Researcher: The target is a DUF47 family protein from Actinomycetota.

Target sequence: MAFRLRPHDARFGDLLAALSGHLGDGAQLLAEMLGGDPDEQRATAQRLLDVDQDAEAAAHAVLRALSAAFVTPFDRVDIYRVAWSMRMCTARMSAVADEIVLFEIAEPPAGVTDLVQLVVRAAEVTMQAVPRLGRPRLLVDPWIELTRLGKQAGQAHRRLLADITSTAKEPAELVRLTALAQSLLRVVNSFEEVAHAFQTVSVKEG

Starting binder: MSRYRVGYYVLKRIFRRAGSDAERARAEVREALARRPDFRAKLAEDPRPLFPGPPEQIAIIRAVLAE

Modelled complex:
């Protein structure tokens, strides 16, 4: 492949892989929030905040590499979109963890665990897709799968809202769980932006 | 392994909340595994790699899997 013939093509691959690793770590820490007591949840939320800070630094490393490079492995704007959409996933995951701690949600509804399961799967698909950026035809399956997961999450989110409204015992509980459900949907929406970034690369370079 | 991590943490919470109440733990494990058939199938091969825990918790998981 032509863009693998330059030394700096390997550098962008390494930088994007490092960023996707932080995204994967964030998703695992979000899953960990589901099992912890309040002290464990606070510690896990702090680690997820640290992961988000590392992801931000990794995204800035991609941006600096773009500024320094005359030749890039594919369109500079598309490299930027891939990097920034992944960085936003960690930010949204950190926000969910922060809400779980602040709202003291020790026993999340089953629908919350369903959404977190979809986030974990979206993170896996994203991590597996990043090495395929050098072979854009191989991005078709990843962006289709991320799109499918987004549709599933929309359905899961609506079911969760129906459950919350029928089972919440107090207005404050309703507000807290509804806010958490929305924050989880925002994580999924950020993975849909990753899907769009992969789709763009697939179409333009394939 | 990462796709089974949600199931692991759900089981961890169930056992933590149930304490010594084995009947409650068994009912909640049943519901959690019914909701996660891929995780259930993997546990049925051998629960220990996916959920290393005390023998009494493993026994409850195995009892649900045998249903």
């Amino acid at each position: 492949m032509a863009f693998r013939l330059r030394p700096h093509d390997a550098r962008f691959g390494d930088l994007l892989a490092a960023l996707s690793g932080h995204l994967g770590d964030g998703a695992q820490l979000l899953a960990e929030m589901l099992g912890g007591d309040p002290d464990e949840q606070r510690a896990t939320a702090q680690r997820l905040l640290d992961v988000d800070q590392d992801a931000e630094a990794a995204a800035h490393a991609v941006l600096r590499a773009l500024s320094a490079a005359f030749v890039t492995p594919f369109d500079r704007v598309d490299i930027y979109r891939v990097a920034w959409s992944m960085r936003m996933c960690t930010a949204r995951m950190s926000a969910v963890a922060d809400e779980i701690v602040l709202f003291e949600i020790a026993e999340p509804p089953a629908g919350v665990t369903d959404l977190v399961q979809l986030v974990v799967r979206a993170a896996e698909v994203t991590m597996q897709a990043v090495p395929r950026l050098g072979r854009p035809r191989l991005l078709v399956d990843p962006w289709i799968e991320l799109t499918r997961l987004g549709k599933q999450a929309g359905q899961a989110h609506r079911r969760l809202l129906a459950d919350i409204t029928s089972t919440a015992k107090e207005p404050a509980e309703l507000v807290r769980l509804t806010a958490l459900a929305q924050s989880l949907l925002r994580v999924v929406n950020s993975f849909e932006e990753v899907a769009h970034a992969f789709q763009t690369v697939s179409v333009k370079e394939g | 392994m990462s796709r089974y991590r949600v199931g692991y943490y759900v089981l961890k919470r169930i056992f933590r909340r149930a304490g010594s109440d084995a009947e409650r733990a068994r009912a909640e494990v049943r519901e959690a595994l019914a909701r996660r058939p891929d995780f259930r199938a993997k546990l049925a091969e051998d629960p220990r790699p996916l959920f290393p825990g005390p023998p009494e918790q493993i026994a409850i998981i195995r009892a649900v899997l045998a249903e």

Modeller: All structures and binding outcomes here are computed predictions, not measurements.

Researcher: If the binder carries Arg13 to Gln, does its predicted binding get stronger?

Modeller: No, it is predicted to weaken. Arg13, in the binder's first helix, hydrogen-bonds to the backbone of the target's Leu34. Gln bonds to the backbone of the target's Ala106 instead, apparently a poorer anchor. The starting design stays.

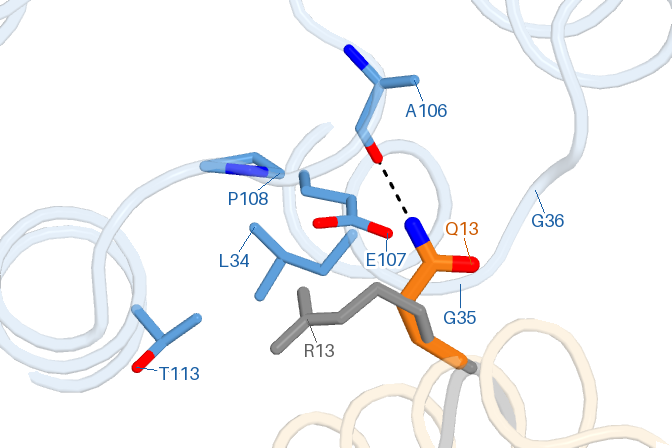
Binder Arg13 (gray) to Gln (orange), with target residues in blue, including Leu34 and Ala106. Here and below, any dashes link polar atoms that lie close in one sampled model; the description keeps to bonds found in a majority of the models.

Researcher: Following Val6 to Phe, how does the binder compare with the best design so far?

Modeller: It is predicted to bind far worse. Val6, also in the first helix, nestles against the target's Leu34, Val116 and Gln117. The mutant has no reliable modelled placement, so I can only infer that the ring is too bulky for this spot.

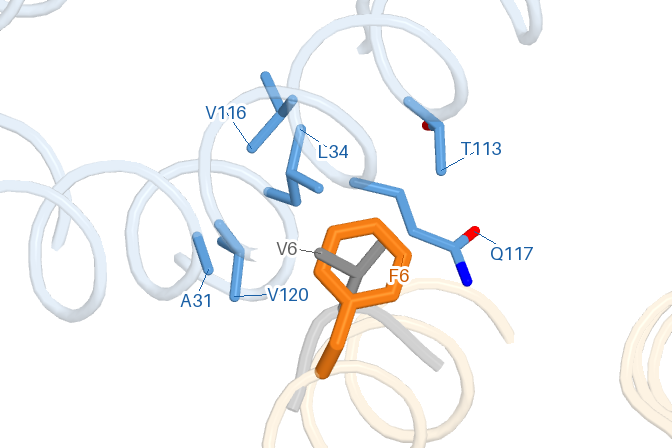
Binder Val6 to Phe, near target Leu34, Val116 and Gln117.

Researcher: Should I expect Arg3 to Lys to boost binding?

Modeller: No, expect little change. Near the start of the first helix, Arg3 makes backbone hydrogen bonds with the target's Gln117 and Glu124. Lys keeps the Gln117 bond and the positive charge, which seems sufficient. Arg3 stays.

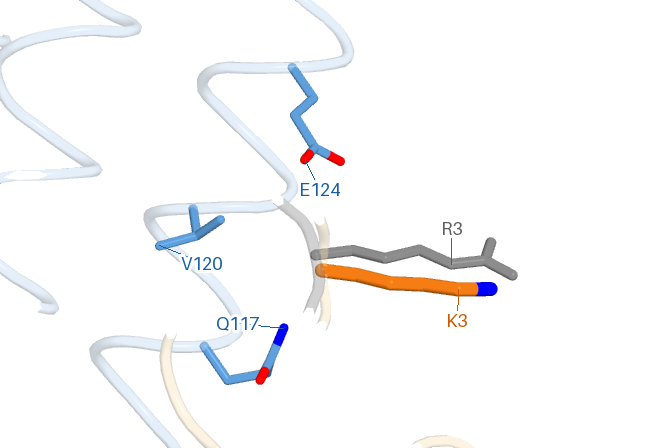
Binder Arg3 to Lys, near target Gln117, Val120 and Glu124.

Researcher: Is the mutant with Ser2 to Val and Val6 to Gly a stronger or weaker binder?

Modeller: Much weaker, by prediction. Val cannot reproduce Ser2's side-chain hydrogen bonding, a likely loss at the target's Glu124. Gly removes Val6's nonpolar side chain and tends to loosen helices. The mutant's pose is uncertain, and either swap could be responsible.

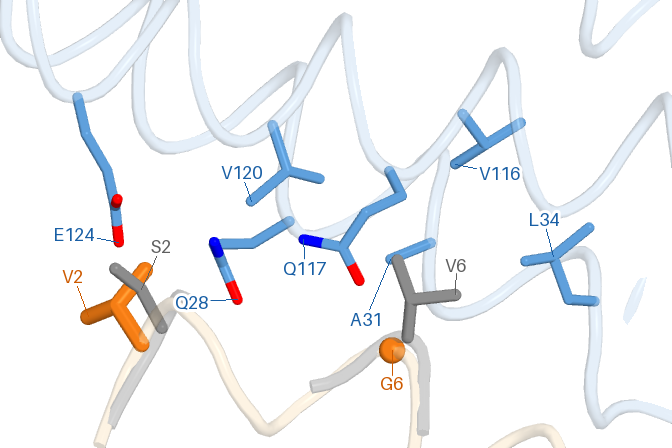
Binder Ser2 to Val and Val6 to Gly, overlaid on the earlier pose near target Leu34, Val116 and Glu124.

Researcher: Would Glu56 to Asp strengthen binding?

Modeller: No, predicted binding stays about the same. This position is in the binder's fourth helix, and neither residue makes lasting contact with the target. Glu56 is retained.

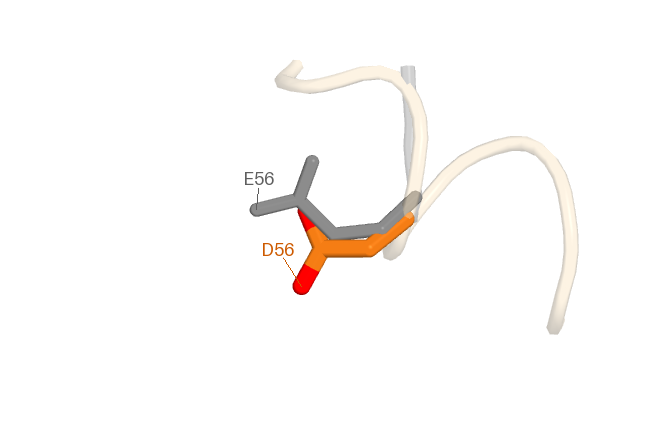
Binder Glu56 to Asp, with no target residue close enough to draw.

Researcher: How does the binder compare after Lys12 to Asn?

Modeller: It is predicted to bind much worse. Lys12 reaches from the first helix to form a salt bridge with the target's Glu40. Asn is shorter and neutral, and the mutant cannot be placed with confidence, which suggests that this charge pair matters.

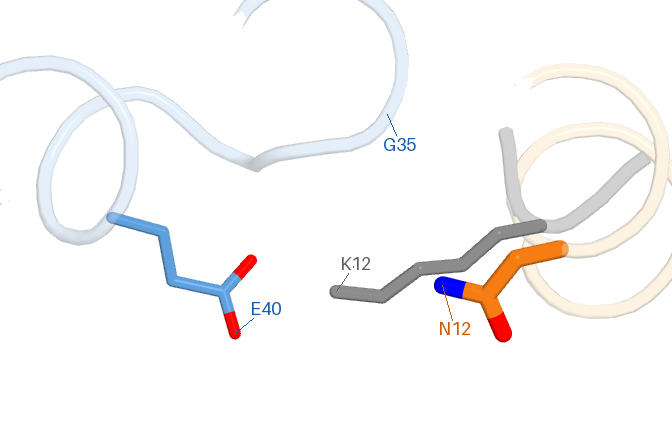
Binder Lys12 to Asn, near target Gly35 and Glu40.

Researcher: Should I expect a boost from Arg17 to His together with Arg35 to Phe?

Modeller: No, expect a large decline. Arg17, in the first helix, lies against the target's Glu107 and pairs with its charge. Arg35, in the second, rests on the target's Ala110 and forms a salt bridge with Asp114. Neither replacement has a dependable positive charge, but no trustworthy pose emerges and their effects cannot be separated.

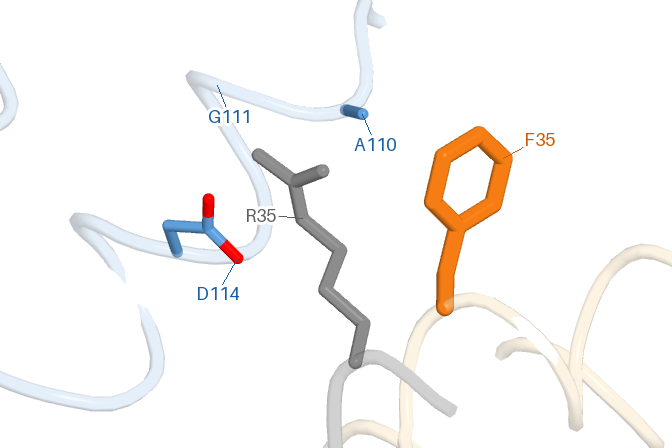
Binder Arg35 to Phe, near target Ala110, Gly111 and Asp114.

Researcher: Is the Arg5 to Leu mutant stronger or weaker?

Modeller: Stronger, the prediction says. Arg5, in the first helix, leans on the target's Gln28. Leu keeps that contact and adds the target's Ala31, so a nonpolar side chain probably suits this helix surface better. This becomes the best design so far.

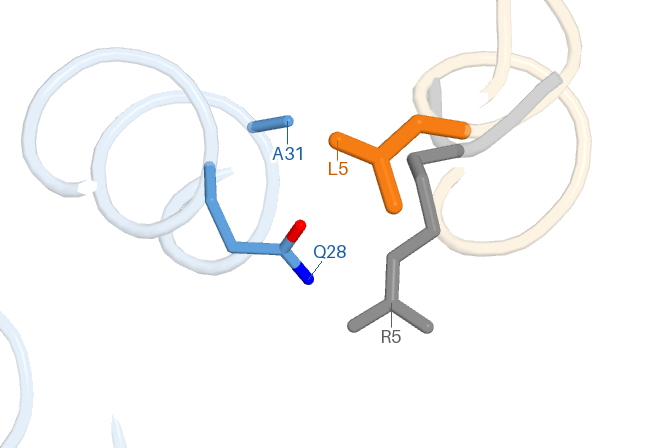
Binder Arg5 to Leu, beside target Gln28 and Ala31.

Researcher: If that design carries Arg13 to Val, does binding get stronger?

Modeller: No, it is predicted to weaken sharply. Here Arg13 touches the target's Gly35 and Pro108 as well as bonding to the Leu34 backbone. Short, nonpolar Val yields no dependable pose. Since Gln also falls short, arginine's reach and hydrogen-bonding tip both seem useful.

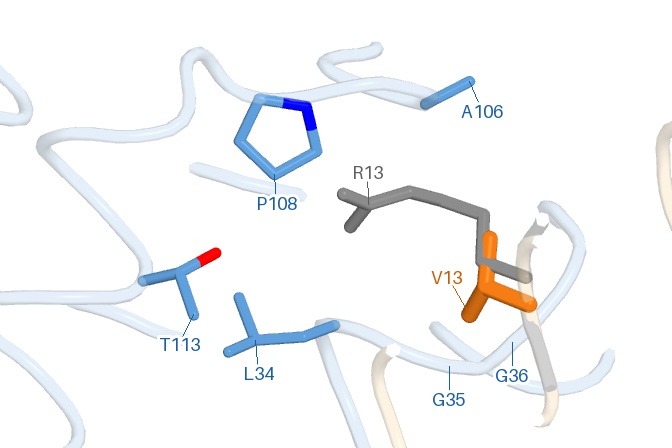
Binder Arg13 to Val, near target Leu34, Gly35 and Pro108.

Researcher: Following Ser2 to His and Val6 to Gln, how does it compare?

Modeller: Predicted binding is far worse. Ser2 now only grazes the target's Val120, while Val6 still sits against the target's Leu34, Val116 and Gln117. The mutant's placement is unresolved. A polar side chain in that largely greasy spot is the likelier problem, though His2 may contribute.

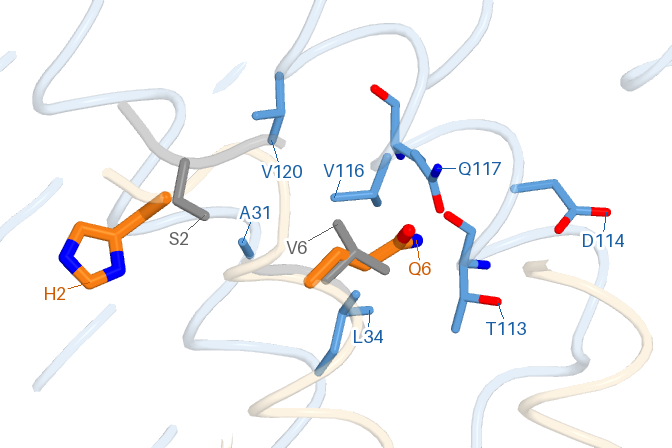
Binder Ser2 to His and Val6 to Gln, overlaid on the earlier pose near target Leu34, Val116 and Val120.

Researcher: Should I expect Met1 to Asp plus Arg36 to Asp to boost binding?

Modeller: Yes, a boost is predicted. Met1, at the binder's tip, rests on the target's Gly24, Ala27 and Val120, whereas Asp1 has no persistent contact. In a binder loop, Arg36 hydrogen-bonds to the target's Thr113 and forms a salt bridge with Asp114; Asp36 bonds to the target's Gln117 instead. Those exchanges don't readily explain the gain, and neither swap can take the credit alone. Both are carried forward.

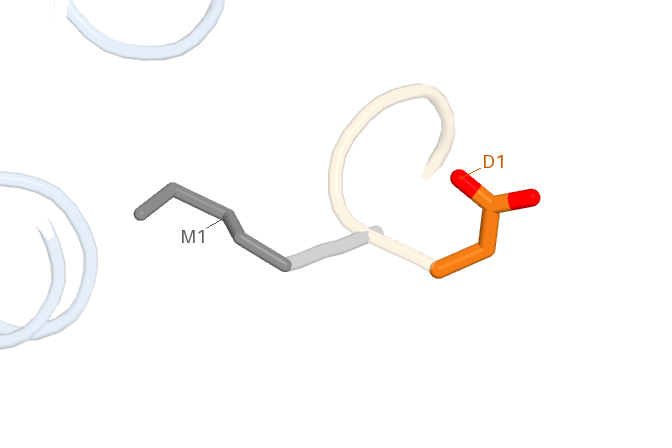
Binder Met1 to Asp, with the old binder overlaid on the new pose and no target residue close enough to draw.

Researcher: Is the mutant with Leu5 to Gln and Arg17 to His stronger or weaker than the best design so far?

Modeller: It is computed to be weaker. Gln5 keeps the target's Gln28 but loses Ala31. His17 still lies against the target's Glu107, with a hydrogen bond replacing the salt bridge. Elsewhere, binder Tyr9 gains contact with target Leu34, and binder Arg13 loses target Gly35. Giving up leucine's packing plausibly hurts, but either swap may contribute.

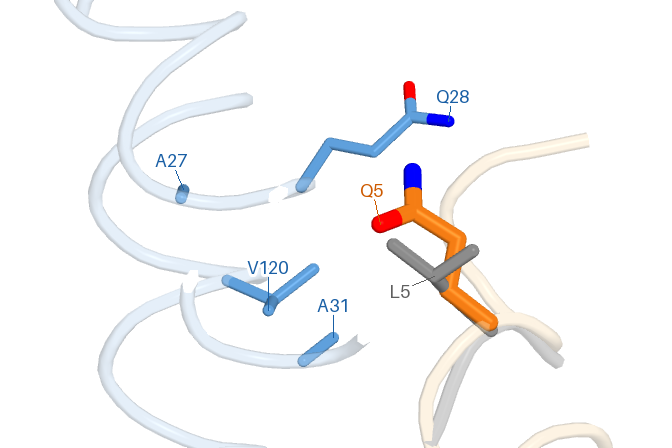
Binder Leu5 to Gln, near target Gln28, Ala31 and Val120.

Researcher: Would Glu28 to Asp with Ala34 to Lys strengthen binding?

Modeller: No, modelled binding is about unchanged. Both sit in the binder's second helix. Glu28 lies near the like-charged Glu107 of the target, while Asp28 makes no regular contact; nor does Ala34 or Lys34. Any relief of repulsion brings no evident net benefit, and neither swap is kept.

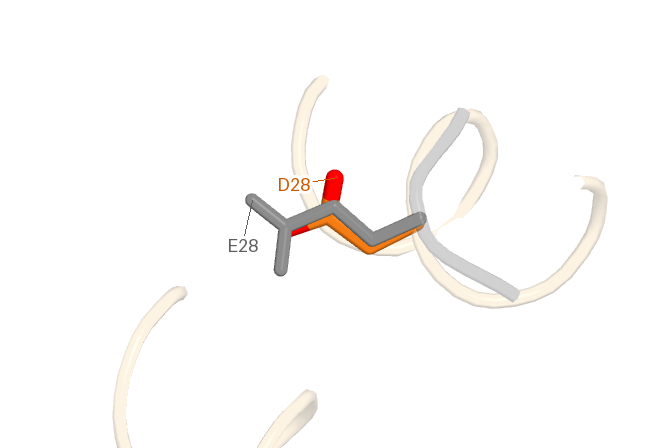
Binder Glu28 to Asp, with no target residue close enough to draw.

Researcher: How does the binder compare following Arg3 to Glu?

Modeller: It is predicted to bind worse. Both residues merely brush the target's Gln117, so direct contacts don't explain it. Since Lys is tolerated, a negative charge may be unwelcome in the neighbourhood of the target's Glu124.

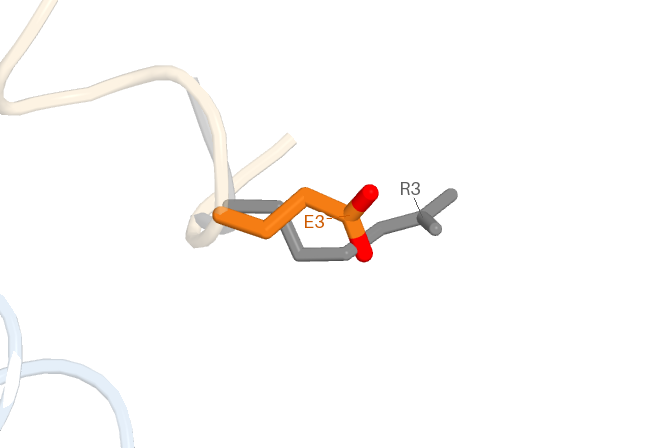
Binder Arg3 to Glu, with no target residue close enough to draw.

Researcher: Should I expect Arg17 to Leu to boost binding?

Modeller: Yes, a boost is expected. Leu gives up the salt bridge with the target's Glu107 but still lies against that residue, and binder Arg13 gains contact with target Pro108. Binder Arg24 pairs with Glu107 in this mutant, which may make a charge at position 17 dispensable. The swap is kept.

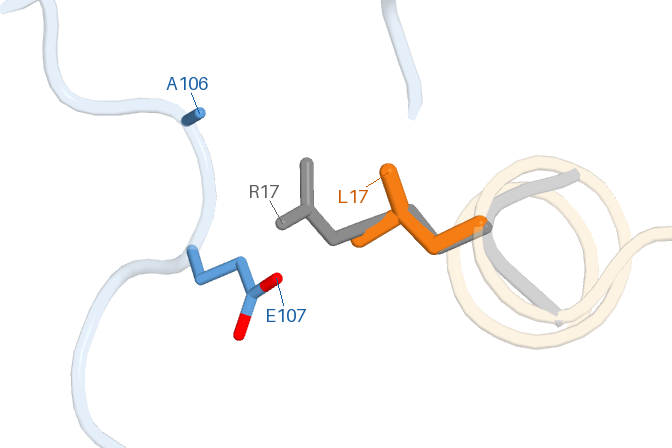
Binder Arg17 to Leu, beside target Ala106 and Glu107.

Researcher: Which design comes out best overall?

Modeller: That last mutant, which combines Met1 to Asp, Arg5 to Leu, Arg17 to Leu and Arg36 to Asp. It has a confidently modelled interface and is predicted to bind far better than the starting design.

Final binder: DSRYLVGYYVLKRIFRLAGSDAERARAEVREALARDPDFRAKLAEDPRPLFPGPPEQIAIIRAVLAE

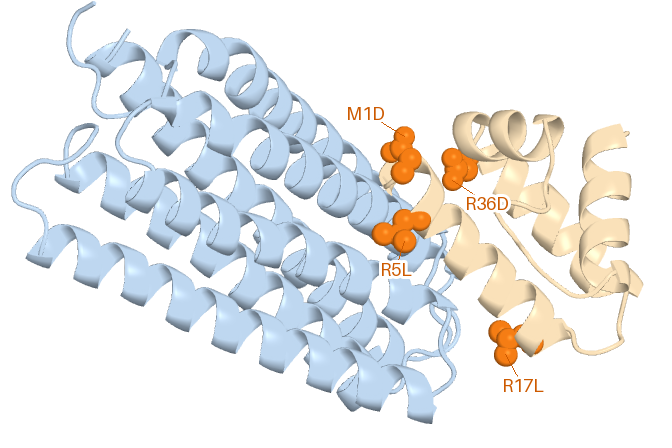
The final complex, with the target pale blue, the binder pale orange and the side chains that differ from the start as orange spheres.

Researcher: What does this target want from a binder?

Modeller: The predictions favor a helix with nonpolar side chains along one stretch and long, positive ones further on. Binder Leu5 covers the target's Gln28, Ala31 and Val120, and compact Val6 fits against its Leu34, Val116 and Gln117. Binder Tyr9 lies over target Ala31, Glu32 and Gly35, and Val10 meets target Thr113, though neither is varied here.

Further along, they favor binder Lys12 opposite target Glu40, Arg13 reaching the target's Leu34 backbone, and Leu17 against target Glu107. Binder Arg16 bonds to the backbone of target Gly35 and Gly36, while Arg24 and Arg35 pair with target Glu107 and Asp114, though no mutant isolates their contributions.

The predictions argue against shortening and neutralizing binder Lys12 or Arg13, a negative charge at position 3, and a bulky ring at position 6. Gly or Gln at position 6 also looks unfavorable, although each appears only alongside another swap.